# Mutating an antibody Fv against the Der KH-like domain

The target is the KH-like domain of GTPase Der from Heliobacterium modesticaldum.

Target (residues unprefixed): RRISTSVLNELLADIQRVTPAPTDRGRRLKILFVTQTAVKPPTFVFFVNDEDLFHFSYRRHVENRFRETFGFEGVPMRFFIRERE

Starting binder (heavy chain H:, light chain L:, each numbered sequentially): VH: DVQLQESGPSLVKPSQTLSLTCSVTGDSVTNGYGSWIRKFPGNRLEYMGYVSSAGDTYYNPSLKSRISITRDTSKNQYYLDLNSVTTEDTATYYCANTTYYYWGQGTLVTVSA VL: DIVLTQSPATLSVTPGNSVSLSCRASQSVGKVLHWYQQKSHESPRLLIKYATSLLSGIPSRFSGSGSGTDFTLSINSVETEDFGMYFCQQLYDDPNTFGGGTKLEIK

Here is the predicted structure of the unmutated complex.
């Protein structure tokens, strides 16, 4: 199932506004952009300010919000992180 | 305190191009998705398209050959061009930031000979 | 295109009573469904995002439920300011689409 990029980024903005990533040594993760690159399984690429800030617990939070919102319960999903400047 | 305001002609003749401007204050046009939505007489809403934060566009297939959505980051404005209009394009046109849910007040455009 | 069918078309209610508005999708949209209010001569106002999430600043008397194809907007103890049009919007599939609306009016 392909989800439109605009709604992916709308949800991404909502996630970060409602639950900001914790700071790490005075820096905060910013997930700048998300896109879907595959549908079987659903595969998403997140572009971030610093991939070392994308810690496991926050990544799981983002994954859970995506799974719940798009109805991907019981479907394996793949998430990839890339730095973007 | 973000504001979006549509501007442009209120009357356009058939076959002409409808051109609207959305002026944004309090935030950047690069922050989120700039969308155009229209409401026809009879309360039917139609999503027309967007320009993304990165400048990529999406157009509703029903309008694809006639629509162009652009922006000017220095003037902090979005633009809508709709070519070859007919009376069926009479509607109230809204610009919106659909990532953070800011809407303009809308502008009625009547297409009439 | 995904068709959203809203019912009833018009709902008459006395202030203080509670109402539920229905939105049914022609195919599953997960929870990617938003609810808007639009009063006369105003732009649409987002009330509920992702079927159930109340937008900041929206009164708690509004709530949303459902997933897949069957969605409900509930207003507990309707106030005079709540009268107007209500639209659902799905963003699961392109083009995103709106329902035909429910007019909430004073009884």
């Amino acid at each position: 199932r392909r989800i439109s990029t605009s709604v992916l980024n709308e949800l991404l903005a909502d996630i970060q506004r409602v639950t900001p990533a914790p700071t790490d040594r005075g820096r905060r993760l910013k997930i700048l952009f998300v896109t879907q690159t595959a549908v079987k399984p659903p595969t998403f690429v997140f572009f971030v300010n610093d991939e070392d800030l994308f810690h496991f617990s926050y990544r799981r939070h983002v994954e859970n919000r995506f799974r719940e919102t798009f109805g991907f319960e019981g479907v394996p999903m793949r998430f990839f992180i890339r730095e973007r400047e | 305190d973000v504001q979006l305001q549509e501007s442009g002609p209120s009357l356009v003749k058939p076959s002409q191009t409808l051109s609207l401007t959305c002026s944004v204050t309090g935030d950047s046009v690069t922050n989120g998705y700039g969308s155009w939505i229209r409401k026809f007489p009879g309360n039917r809403l139609e999503y027309m398209g967007y320009v993304s934060s990165a400048g990529d566009t999406y157009y509703n297939p029903s309008l694809k050959s006639r629509i162009s959505i652009t922006r000017d980051t220095s003037k902090n404005q979005y633009y809508l061009d709709l070519n070859s209009v007919t009376t069926e394009d009479t509607a109230t046109y809204y610009c919106a930031n659909t990532t953070y849910y800011y809407w303009g007040q809308g502008t009625l455009v009547t297409v009439s000979a | 295109d995904i068709v959203l069918t809203q019912s009833p078309a018009t709902l008459s209610v006395t202030p203080g009573n509670s109402v539920s508005l229905s939105c049914r999708a022609s195919q599953s949209v997960g929870k990617v469904l938003h609810w808007y209010q639009q009063k006369s001569h105003e732009s649409p106002r987002l009330l509920i995002k992702y079927a159930t999430s109340l937008l900041s600043g929206i009164p708690s008397r509004f709530s949303g439920s459902g997933s897949g194809t069957d969605f409900t907007l509930s207003i507990n103890s309707v106030e005079t300011e709540d009268f107007g049009m209500y639209f659902c919007q799905q963003l699961y599939d392109d083009p995103n689409t709106f329902g035909g609306g429910t007019k909430l009016e004073i009884k």

All structures and binding changes here are computed predictions, not measurements.

## H:Y33T

Q: Would H:Y33T make the complex more or less stable?

A: Less stable, as modelled. In CDR-H1, H:Tyr33 rests against the target's Ser6 and Asn9. Threonine only grazes Ser6, probably lacking the ring's reach.

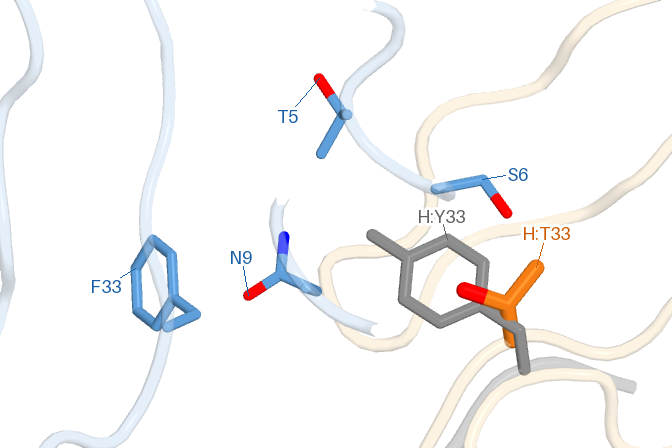
H:Y33T is shown with the old side chain gray, the new one orange, and target residues including Ser6 and Asn9 blue. Throughout, dashed lines are the polar contacts of just the one model drawn; the discussion ignores those that don't recur across predictions.

## L:V32R

Q: Does L:V32R damage binding?

A: It does; predicted binding suffers greatly. L:Val32 in CDR-L1 sits against Thr69 and Phe70. The mutant cannot be placed reliably, perhaps because a long, charged side chain suits this largely nonpolar patch poorly.

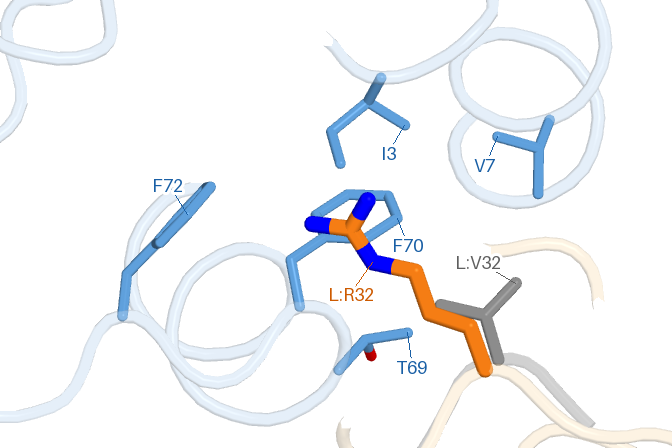
L:V32R is overlaid on the earlier pose near target Thr69 and Phe70.

## H:Y101R

Q: Would H:Y101R compromise the binder's hold?

A: Yes, a severe loss is expected. H:Tyr101 in CDR-H3 lies against Glu10 and hydrogen-bonds to it. Arginine could in principle pair with that acid, yet no dependable pose emerges.

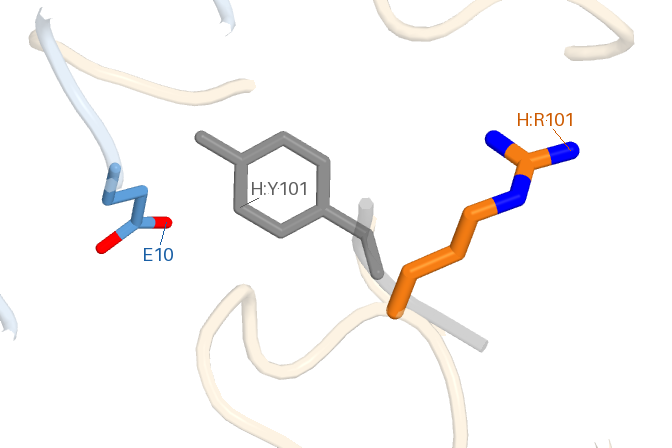
H:Y101R appears beside target Glu10.

## L:K31N

Q: Is binding gained or reduced with L:K31N?

A: Reduced, in the prediction. L:Lys31 in CDR-L1 makes a salt bridge with Glu68 and a backbone hydrogen bond with Thr69. The mutant's placement is uncertain, but losing the charge is a plausible cause.

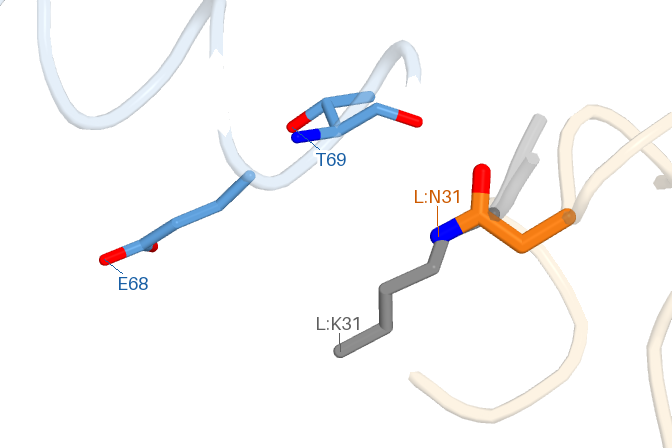
L:K31N appears with target Glu68 and Thr69.

## H:Y101G

Q: Quick check on H:Y101G: gain, loss, or wash?

A: A large predicted loss, with no trustworthy pose. Glycine removes the side chain that meets Glu10 and may also loosen the loop.

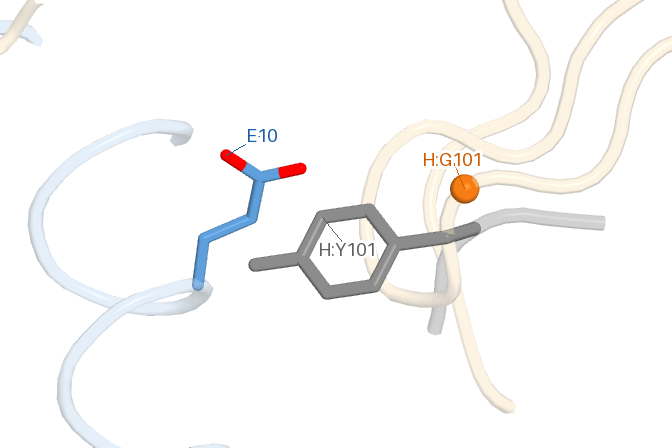
H:Y101G is shown near target Glu10.

## L:L55M

Q: With L:L55M, would the complex be more or less stable?

A: About equally stable, as computed. Neither side chain at this CDR-L2 position steadily touches the target, though L:Lys31 loses its packing against Thr69. The mutation is not kept.

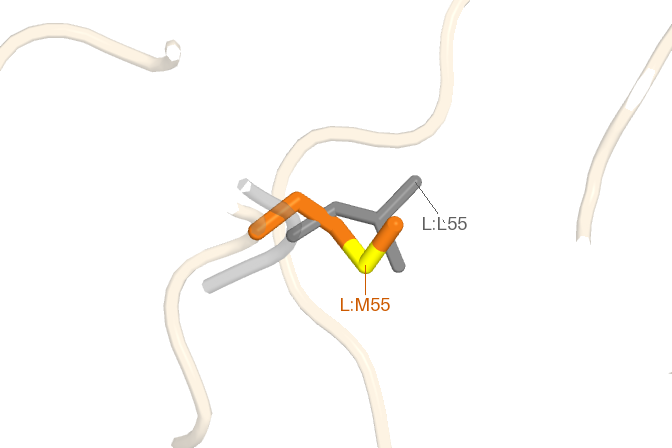
L:L55M is shown with no target residue close enough to draw.

## H:Y101H and L:K49W

Q: Do H:Y101H and L:K49W together damage binding?

A: They do; predicted binding suffers. Histidine keeps the hydrogen bond to Glu10 but not the packing. In the framework, tryptophan trades the salt bridge between L:Lys49 and Asp14 for a hydrogen bond, while removing a like charge near Arg17. Either mutation could be responsible.

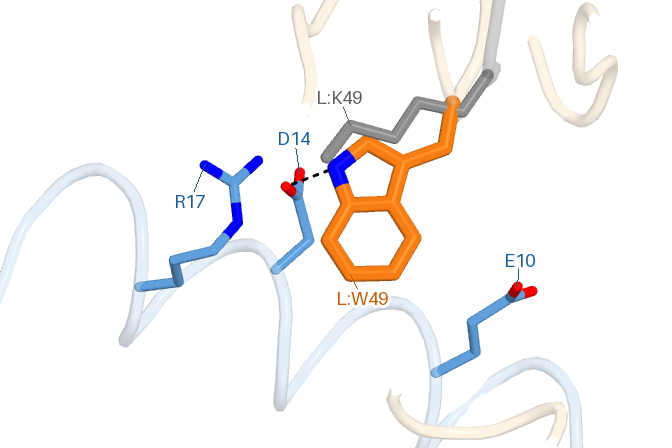
L:K49W appears with target Glu10, Asp14 and Arg17.

## H:Y33Q

Q: Would H:Y33Q weaken the hold on the target?

A: Yes, the modelled hold weakens. Glutamine gains a hydrogen bond to Ser6 but, like threonine, loses Asn9. This suggests that tyrosine's broader coverage matters.

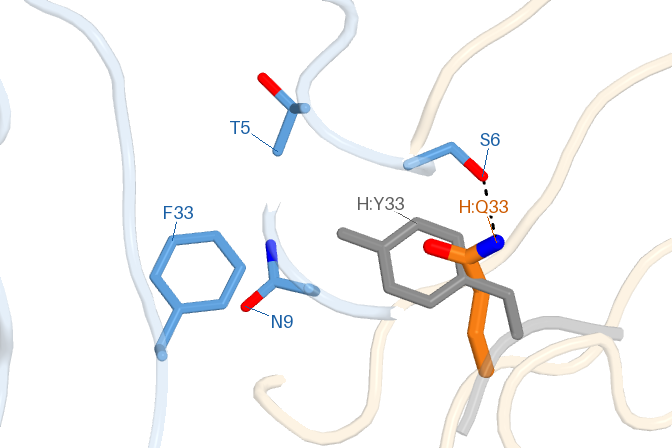
H:Y33Q is drawn near target Ser6 and Asn9.

## H:Y101G and L:K31N

Q: Is binding gained or reduced with H:Y101G plus L:K31N?

A: Predicted binding is sharply reduced, and the pose is unresolved. Each mutation is unfavorable alone, and combining them rescues neither.

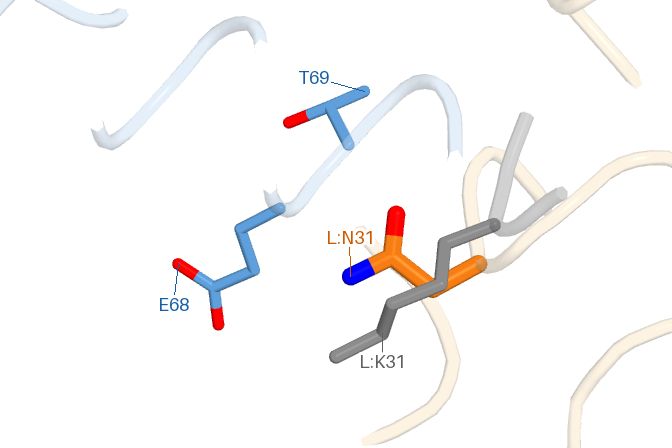
L:K31N is shown beside target Glu68 and Thr69.

## H:T99S

Q: Is H:T99S a gain, a loss, or a wash?

A: A large computed loss. H:Thr99 in CDR-H3 only brushes Asn9, Glu10 and Ala13, yet removing its methyl group leaves no reliable pose. These light contacts do not explain the result.

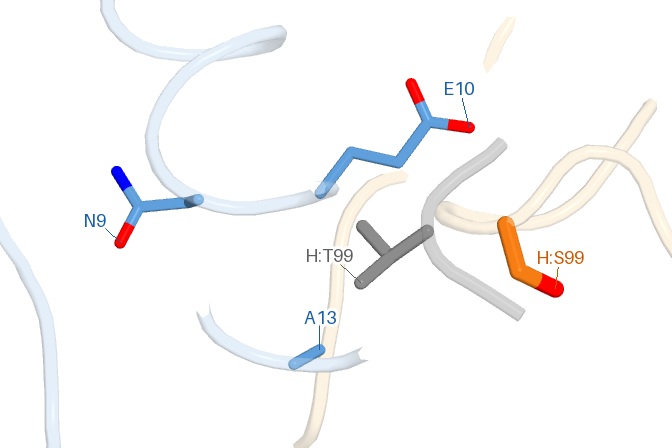
H:T99S appears with target Asn9, Glu10 and Ala13.

## H:T99S and L:L55V

Q: If H:T99S and L:L55V went in, would the complex be more or less stable?

A: Far less stable, by prediction, and its arrangement is uncertain. L:Leu55 has no steady target contact to lose, and H:T99S alone may account for the drop. The starting binder remains the best design so far.

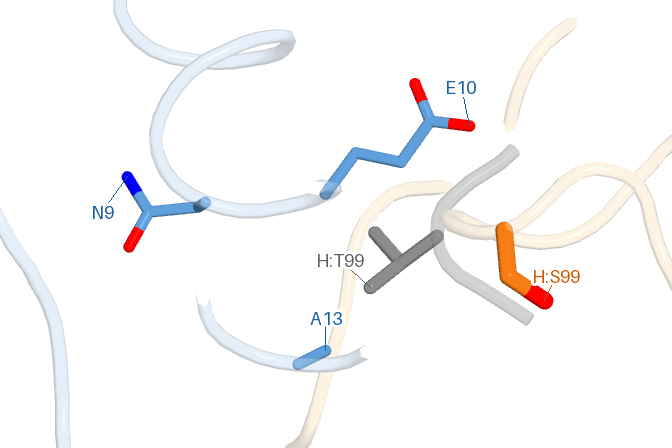
This candidate's H:T99S is drawn near target Asn9, Glu10 and Ala13.

## L:D93S

Q: Does L:D93S damage binding?

A: It doesn't; predicted binding improves. L:Asp93 in CDR-L3 rests against Arg1, whereas serine only skims Arg2 and Ser4. However, both neighbors gain hydrogen bonds to Ser4: L:Asp94, and L:Tyr92 through its backbone. The smaller, neutral residue may let the loop settle differently. This candidate becomes the best design so far.

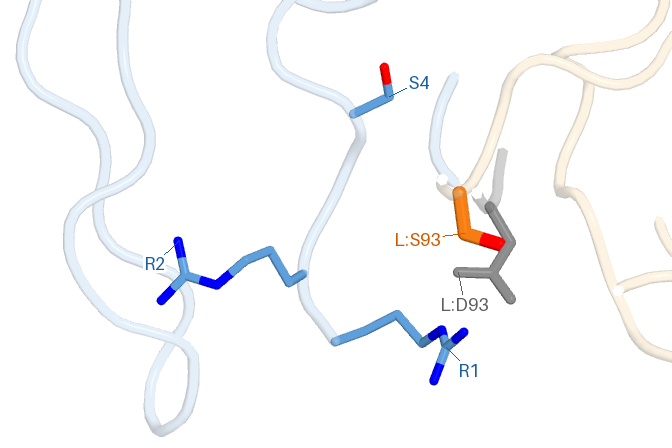
L:D93S appears with target Arg1, Arg2 and Ser4.

## L:H34A and L:Y50Q

Q: Would L:H34A with L:Y50Q compromise the hold?

A: Yes, the predicted hold is much weaker. L:His34 in CDR-L1 hydrogen-bonds to Glu10, while L:Tyr50 in CDR-L2 lies across Glu10, Leu11, Asp14 and Thr69. The double mutant yields no credible pose, and the two effects cannot be separated.

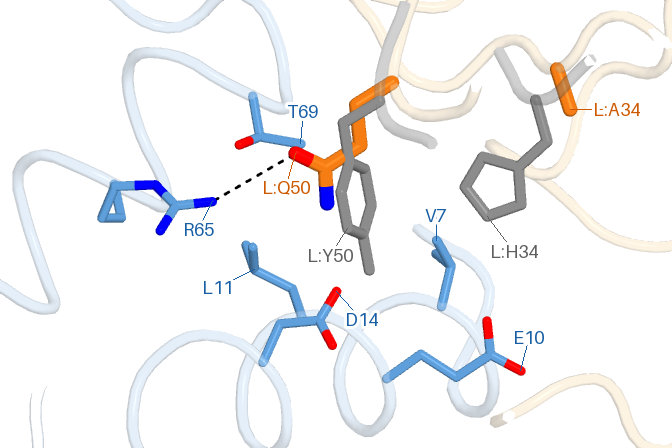
L:H34A and L:Y50Q appear with target Glu10, Leu11, Asp14 and Thr69.

## H:Y100K

Q: Is binding gained or reduced with H:Y100K?

A: Reduced, as modelled. H:Tyr100 in CDR-H3 leans on Ala13 and Arg17, whereas lysine makes no lasting contact. It lacks the flat ring and may be repelled by Arg17.

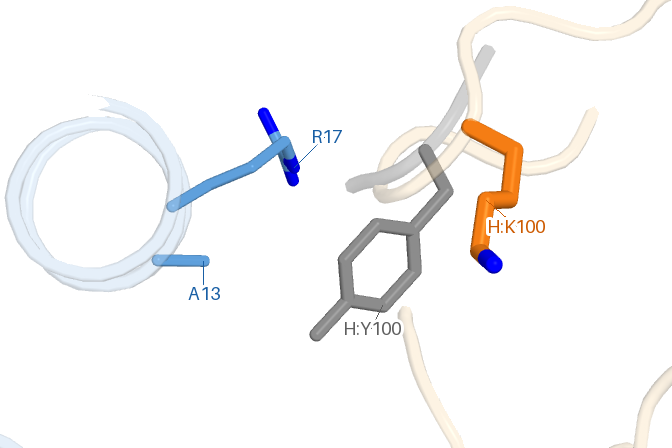
H:Y100K is shown near target Ala13 and Arg17.

## L:L55M and L:N96R

Q: Quick check on L:L55M plus L:N96R: gain, loss, or wash?

A: A predicted gain. L:Asn96 in CDR-L3 has no steady target contact, but arginine hydrogen-bonds to Ser6 and forms a salt bridge with Glu10. Glu10 also changes partners, leaving H:Tyr101 for H:Thr98 and H:Thr99. L:Met55 still makes no steady contact and changed little on its own earlier, so arginine is the likelier cause. Both mutations carry forward.

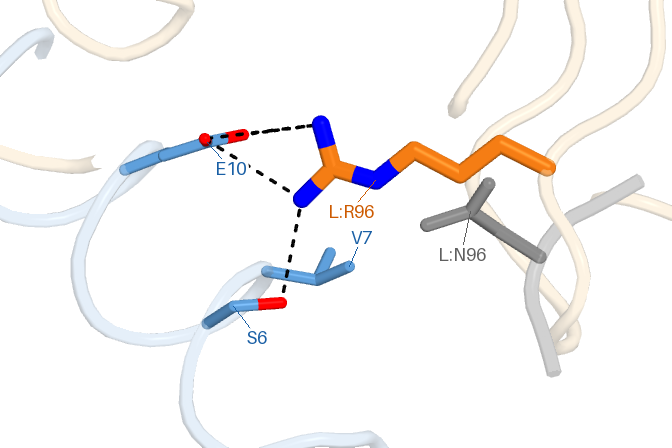
L:N96R appears with target Ser6, Val7 and Glu10.

## L:Y50I

Q: Would L:Y50I leave the complex more or less stable?

A: Much less stable, as computed. Isoleucine keeps Thr69 but loses the packing against Leu11 and Asp14 and the hydrogen bond to the Leu11 backbone. Hydrophobic bulk apparently cannot replace tyrosine's ring and hydroxyl.

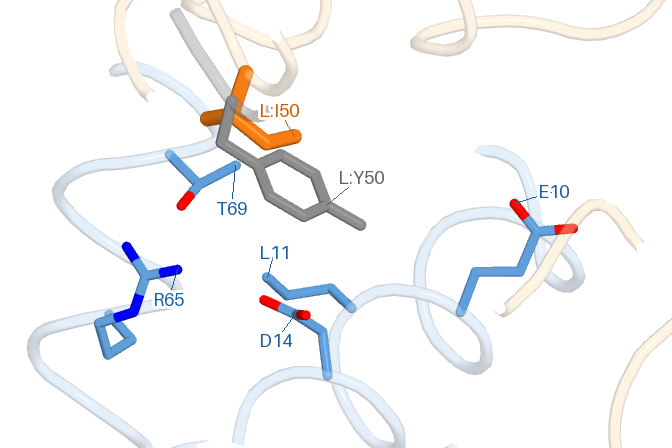
L:Y50I is drawn with target Leu11, Asp14 and Thr69.

## H:Y50N

Q: Does H:Y50N harm binding?

A: It doesn't; modelled binding improves. H:Tyr50 in CDR-H2 simply rests against Ser6, while asparagine hydrogen-bonds to it, and L:Leu91 regains contact with Val7. A compact amide may better suit this small polar residue. The mutation is kept.

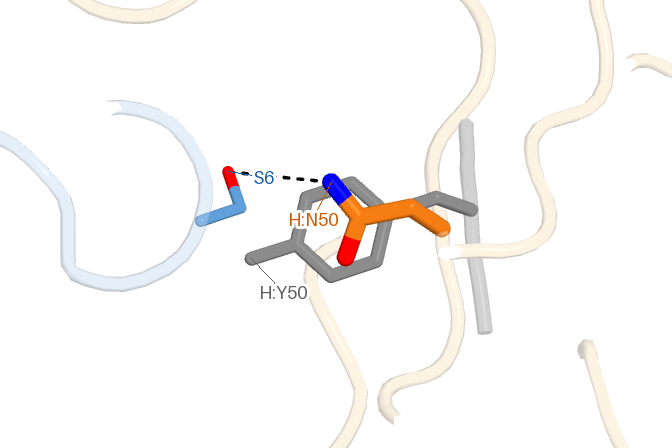
H:Y50N appears beside target Ser6.

## H:N50A and L:R96H

Q: Would H:N50A with L:R96H loosen the hold?

A: Yes, a far weaker hold is expected. Alanine gives up the hydrogen bond to Ser6. Histidine hydrogen-bonds to Ser4 and Ser6 but loses the Glu10 salt bridge. Packing against Asn9 and Asp14 also fades. Neither mutation can be singled out, and both are dropped.

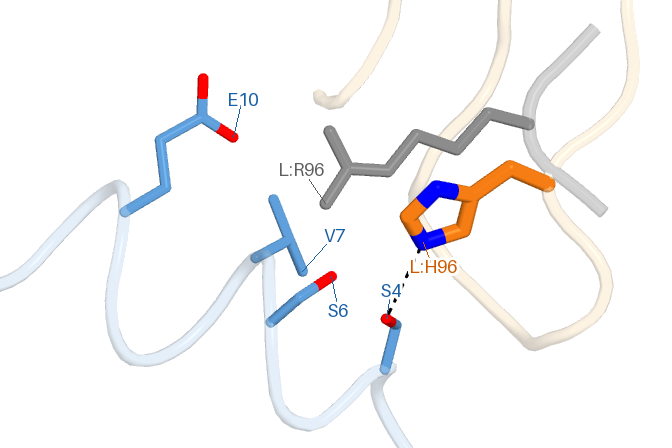
L:R96H is shown with target Ser4, Ser6 and Glu10.

## What this target wants from a binder

The best design overall carries H:Y50N, L:L55M, L:D93S and L:N96R, and is predicted to bind far better than the start.

Final sequence: VH: DVQLQESGPSLVKPSQTLSLTCSVTGDSVTNGYGSWIRKFPGNRLEYMGNVSSAGDTYYNPSLKSRISITRDTSKNQYYLDLNSVTTEDTATYYCANTTYYYWGQGTLVTVSA VL: DIVLTQSPATLSVTPGNSVSLSCRASQSVGKVLHWYQQKSHESPRLLIKYATSLMSGIPSRFSGSGSGTDFTLSINSVETEDFGMYFCQQLYSDPRTFGGGTKLEIK

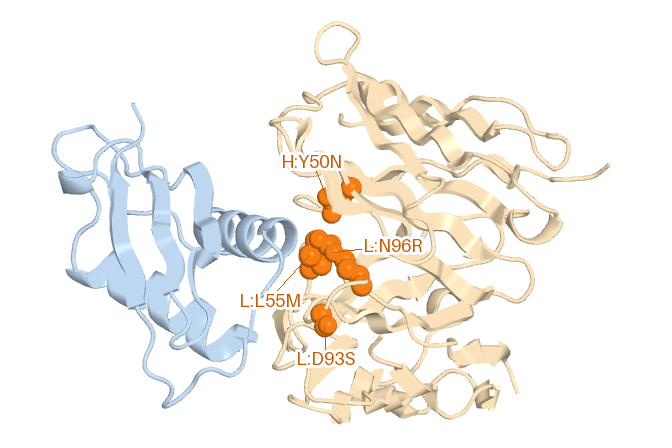
The final complex shows the target in pale blue, the binder in pale orange and the mutated side chains as orange spheres.

The predictions favor polar partners for the target's Ser6 and Glu10: H:Asn50, H:Thr98 and L:Arg96. Positive side chains suit the acids where geometry allows, with L:Arg96 at Glu10, L:Lys31 at Glu68 and, less certainly, L:Lys49 at Asp14.

They also favor tyrosine rings along the helices: H:Tyr33 over Ser6 and Asn9, H:Tyr100 over Ala13 and Arg17, and L:Tyr50 across Leu11, Asp14 and Thr69. Compact residues fit elsewhere, namely L:Val32 against Thr69 and Phe70, H:Thr99 beside Glu10, and L:Ser93 in CDR-L3.

The predictions argue against replacing those rings, trimming H:Thr99, or adding positive charge at L:Val32, H:Tyr100 or H:Tyr101. A nearby acid does not guarantee that arginine will help, and a new hydrogen bond may not repay lost packing.